# Tuning a minibinder against a DsrE/DsrF family protein

The starting design is a helical minibinder of 69 residues that rests its first helix against a patch of loops and helices on its target, an intracellular sulfur oxidation protein of the DsrE/DsrF family. Every structure and binding outcome here comes from computational prediction, not measurement.

Target sequence: MKRNLAACAMACIHLAITIPLSTPALAQDLNASGLHIDVPVKVRDSRVAFNMDHLAFNGDQSIGLTYMQLMLKNYRASGAKLEIIAVFHGAIGYLLLDDAAYNRARKTNRGNPYKDEILDLQKQGVRFEECGQTARNNGWVNADLIPGVLVNSGANLRLVQLQQDGFAEIHP

Starting binder sequence: SLSPRFQERLDDLIEAIRQGDSAEPMRQVLKGAKSAEAVEAVARVLKREVGEEAARNFLEQAREFRRQQ

On binder helix 1, R5 and R9 lie against the target's D60, with R5 also reaching its E117 and R9 its Y94 and Y114. The binder's acidic E8, D11 and D12 face the target's R106 and R110. From helix 2, Q28 meets the target loop at F57 and G59.

## Step 1: R5E and R9Y

Both of those helix 1 arginines change. R5 forms a salt bridge with the target's E117 and a hydrogen bond to its P113 backbone, while R9 hydrogen-bonds to the target's Y94 and Y114.

Predicted affinity falls sharply, and the variant cannot be placed reliably on the target. Glutamate would plausibly be repelled by the target's D60 and E117, though either change could be responsible.

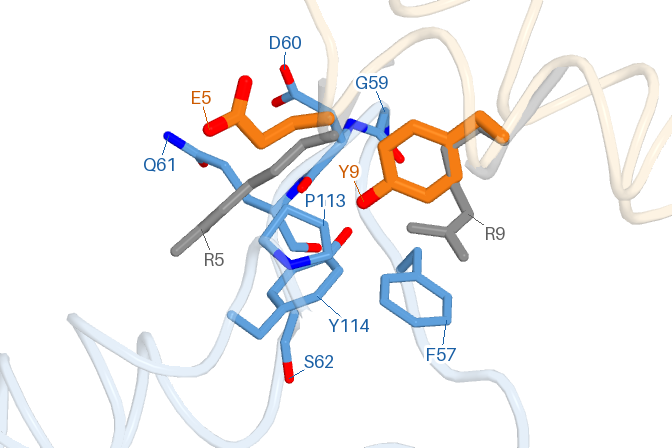
R5E and R9Y laid onto the earlier pose, with old side chains in gray, new ones in orange, and target residues including D60, P113 and Y114 in blue. The close-ups each come from a single predicted structure, whose polar contacts are dashed; the text follows the consensus of the predictions, so the two can differ.

## Step 2: Q7A, E8F and A38I

Q7 leans on the target's R110. E8 forms salt bridges with the target's R106 and R110 and hydrogen-bonds to its Y102. A38, in helix 3, has no consistent contact.

This variant comes out far behind in the prediction, with no dependable pose. A bulky, nonpolar ring may fit poorly among E8's polar partners, but its effect is not isolated.

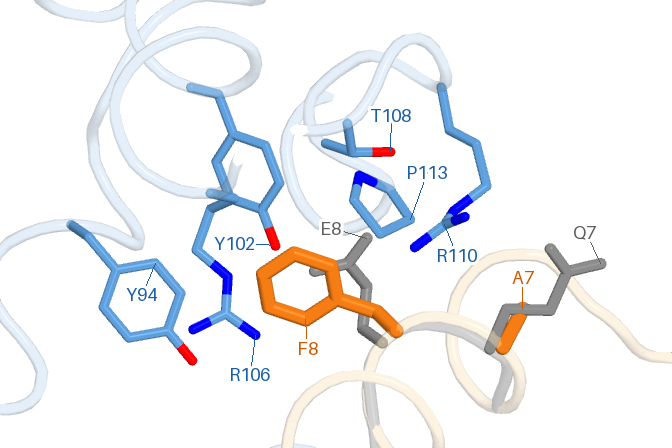
Q7A and E8F laid onto the earlier pose, near the target's Y102, R106 and R110.

## Step 3: P4I, R9M and D12G

Along helix 1, P4 grazes the target's R110 and P113, R9 bonds to its Y94 and Y114, and D12 pairs with its R106.

The trio is predicted to destabilize the complex severely, and no clear binding mode emerges. Methionine cannot reproduce arginine's hydrogen bonds, and glycine removes a charge and tends to loosen helices, so several explanations are possible.

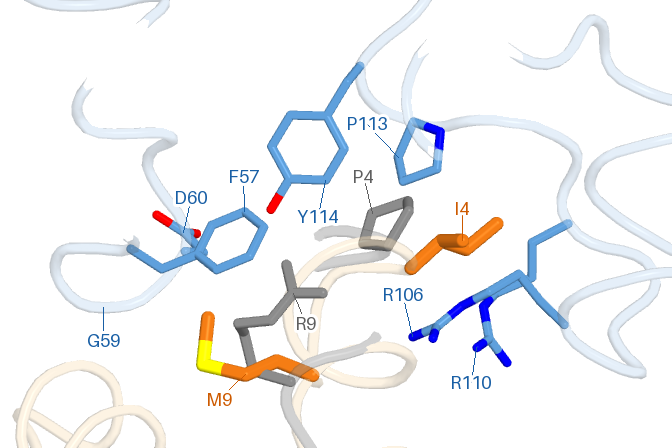
P4I and R9M laid onto the earlier pose, beside the target's F57, D60, R110 and Y114.

## Step 4: D11P

Proline replaces D11, a helix 1 residue that forms a salt bridge with the target's R110.

The design is predicted to bind far more weakly, and its placement becomes uncertain. Proline lacks the backbone hydrogen that a helix uses for bonding, so distortion of the main binding helix may matter more than the lost charge.

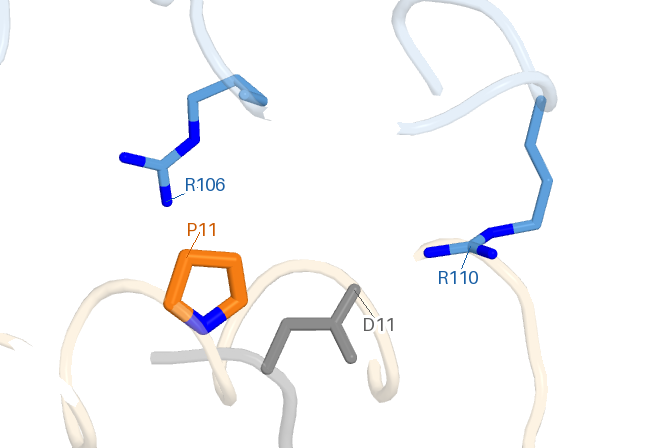
D11P with the target's R106 and R110.

## Step 5: Q7D

Q7, which rests against the target's R110, becomes aspartate.

Predicted affinity falls steeply, leaving no trustworthy pose. The contacts do not explain this, since an acid beside arginine looks favorable. Aspartate's low helix propensity, or repulsion from the binder's own E8 and D11, might contribute.

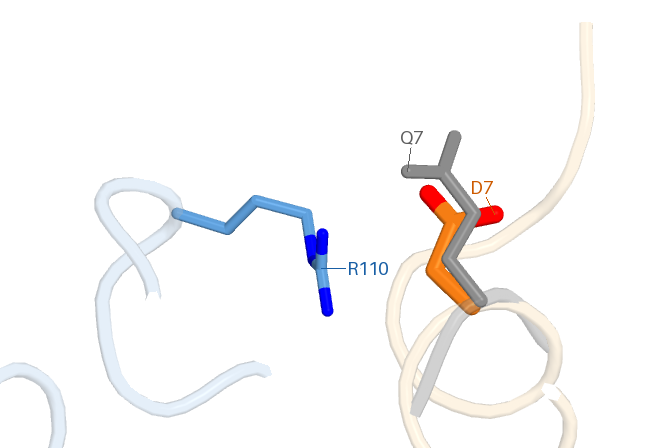
Q7D laid onto the earlier pose, next to the target's R110.

## Step 6: F6L

F6, on helix 1, only brushes the target's D60. Leucine keeps the position hydrophobic with less bulk.

The change is predicted to boost binding and enters the working design. L6 touches D60 just as lightly, while the binder's Q28 now nestles against the target's G59. The smaller side chain may let helix 2 settle more snugly on that loop.

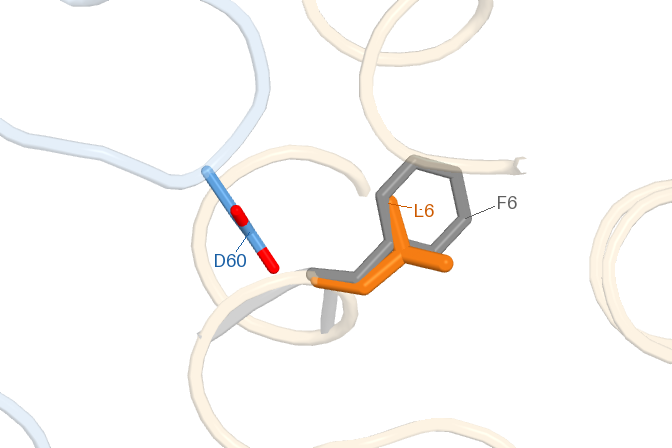
F6L beside the target's D60.

## Step 7: Q7R and E8D

Q7, against the target's R110, takes on a positive charge. E8, which engages the target's Y102, R106 and R110, is shortened by one carbon.

Predicted affinity is essentially unchanged, and neither change is kept. R7 still lies against R110 despite their like charges. D8 retains the bonds to Y102 and R106 but loses the bridge to R110, and the binder's R9 slips off the target's G59. That salt bridge appears dispensable here.

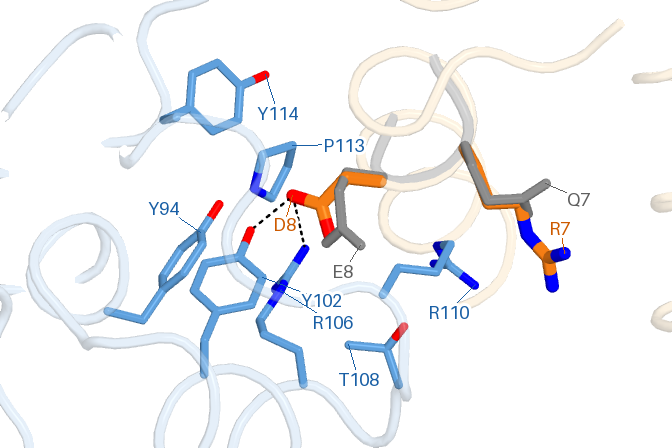
Q7R and E8D among the target's Y102, R106, R110 and P113.

## Step 8: R5I and D12Q

In the working design, R5 lies across the target's D60, P113 and Y114, bonding to its Q61, E117 and P113 backbone. D12 pairs with the target's R106.

Together the changes are predicted to diminish binding greatly, with no settled pose. Each removes a charge that complements the target, which is a likely cause, although their shares cannot be separated.

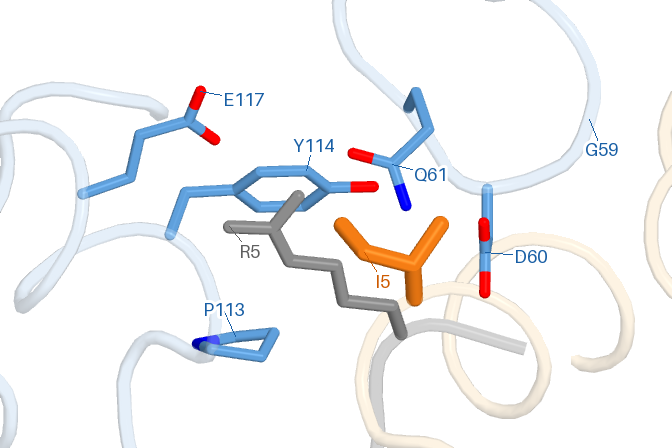
R5I laid onto the earlier pose, near the target's D60, P113, Y114 and E117.

## Step 9: E8Y and D11E

E8 and D11 both form salt bridges with the target's R110, and E8 also holds its Y102 and R106.

In the prediction, this pair comes out far behind. The binder adopts a different pose, in which neither Y8 nor E11 keeps a steady hold on the target. As in step 2, an aromatic ring at position 8 is a suspect, but again it has company.

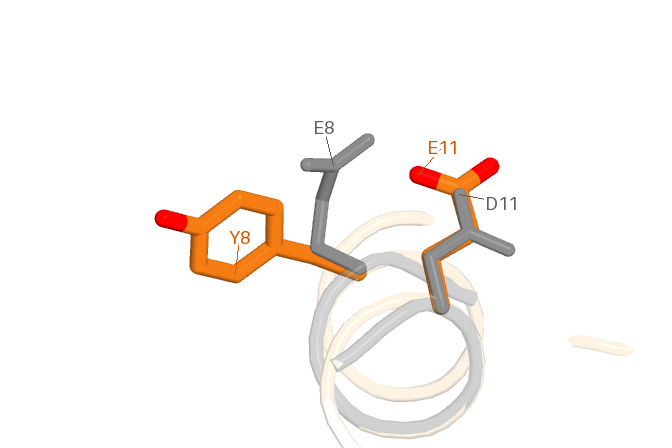
E8Y and D11E with the old binder laid onto the new pose, where no target residue is near enough to draw.

## Step 10: R5W, Q7D and Q28Y

R5 bridges to the target's E117, Q7 touches its R110, and Q28 hydrogen-bonds to its backbone at F57 and G59.

Much weaker binding is predicted, with no convincing placement. Q7D is already damaging alone in step 5, so this says little about the aromatics, though both replace side chains that make specific polar contacts.

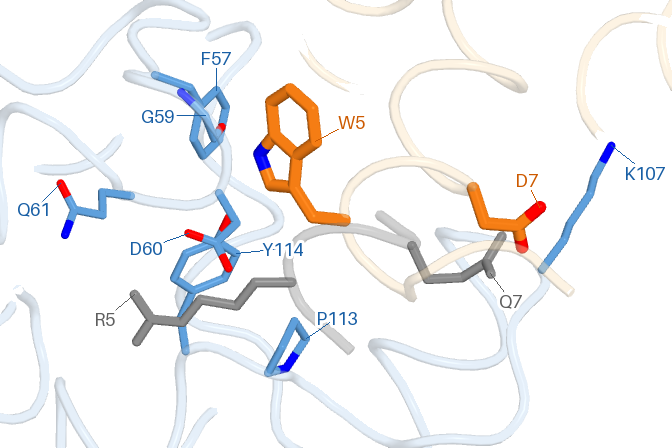
R5W and Q7D with the target's F57, D60, P113 and Y114.

## Step 11: E8S, S22D and P25E

Serine replaces E8, the partner of the target's Y102, R106 and R110. On helix 2, S22 and P25, neither in regular contact with the target, become acidic.

Predicted affinity rises, and all three changes join F6L in the working design. S8 keeps the hydrogen bond to Y102 and bonds to R106 through its own backbone. D22 stays clear of the target, and E25 skims its L55. The target's R110 trades the binder's Q7 and D11 for P4 and the backbone of L2, while the binder's D12 gains contact with L55. A small polar residue at position 8 may let helix 1 reseat, but the helix 2 changes could also contribute.

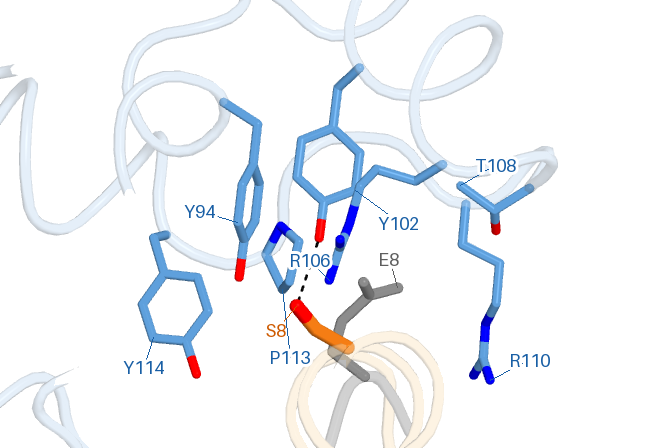
E8S with the target's Y102, R106 and R110.

## Step 12: D12K and G32Y

D12 now touches the target's L55, hydrogen-bonds to its Y94 and pairs with its R106. G32, on helix 2, is just within reach of the target's G59.

The prediction shows a heavily destabilized complex with no reliable pose. Lysine probably repels R106, and tyrosine may be too large to sit against the loop.

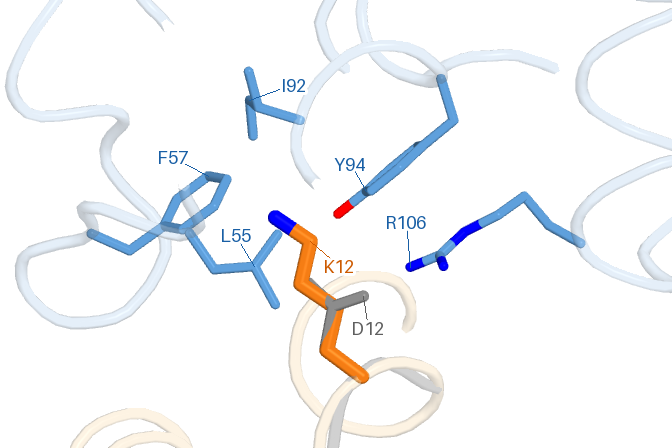
D12K laid onto the earlier pose, facing the target's L55, Y94 and R106.

## Step 13: K31E

This change reverses the charge of K31, a helix 2 residue that hydrogen-bonds to the target's N58 and lies along N58 and G59.

The variant is predicted to bind more weakly, so K31 stays. E31 bonds to the G59 backbone but gives up N58. The binder's Q28 loses its hold on G59 and its bond to the F57 backbone. New hydrogen bonds from the binder's S8, R27 and Q28 apparently do not compensate. The target's nearby D60 may also disfavor an acid here.

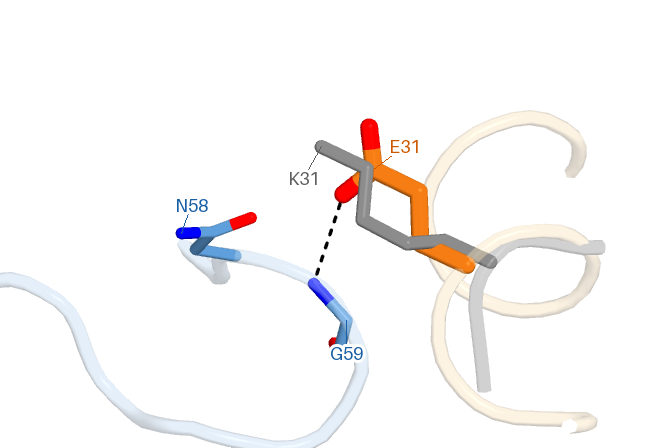
K31E against the target's N58 and G59.

## Step 14: S8V, R9K and E24D

S8 hydrogen-bonds to the target's Y102, and R9 to its Y94 and Y114. E24, on helix 2, makes only glancing contact with the target's F57.

Predicted affinity falls a long way, and the pose is unresolved. Valine has no hydroxyl, and lysine keeps arginine's charge without its broad hydrogen-bonding group. Either loss could loosen the grip on the tyrosines.

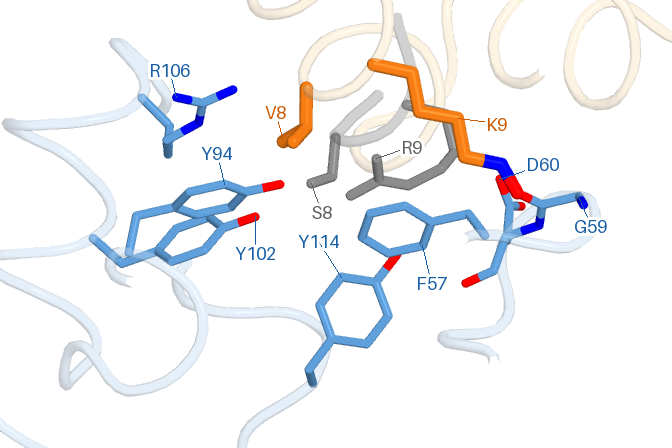
S8V and R9K near the target's Y94, Y102, R106 and Y114.

## Step 15: R27L and G32A

Both changes are on helix 2, where R27 has no lasting target contact and G32 hardly reaches the target's G59.

The pair is predicted to stabilize the complex and is kept. A32 sits against the target's G59 and D60, while L27 remains off the interface. The binder's S8 gains a hydrogen bond to the target's R106, and Q28 loses one to the F57 backbone. Alanine plausibly fills a small gap and steadies the helix, though L27 may share the credit.

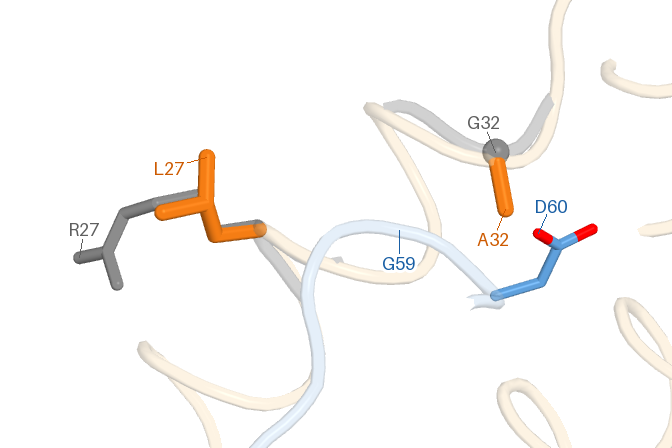
R27L and G32A with the target's G59 and D60.

## What this target wants

The best design overall carries F6L, E8S, S22D, P25E, R27L and G32A. It comes out far ahead of the start in the prediction, with a confidently modelled interface.

Final binder sequence: SLSPRLQSRLDDLIEAIRQGDDAEEMLQVLKAAKSAEAVEAVARVLKREVGEEAARNFLEQAREFRRQQ

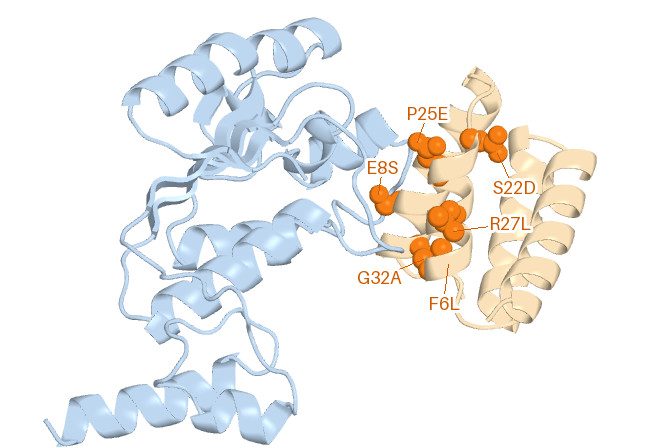
The final complex, with the target in pale blue, the binder in pale orange, and side chains that differ from the start as orange spheres.

The predictions favor a polar helix 1 with arginine at position 5 for the target's D60, P113 and E117, arginine at 9 for its Y94 and Y114, and aspartate at 12 for its Y94 and R106. Every variant that replaces one of these falls far behind, though always alongside other changes. Position 8 suits a side chain that can hydrogen-bond to the target's Y102, and it need not be charged. At the edge of the interface, leucine is preferred to phenylalanine at 6.

On helix 2, the favored design holds the target's F57 to D60 loop with Q28 and K31 for hydrogen bonds and a small alanine at 32 for close packing.

The predictions argue directly against proline at binder position 11, aspartate at 7 and glutamate at 31. With less certainty, they also discourage aromatic or nonpolar residues at 8, a large ring at 32, and reversed charges at 5 or 12.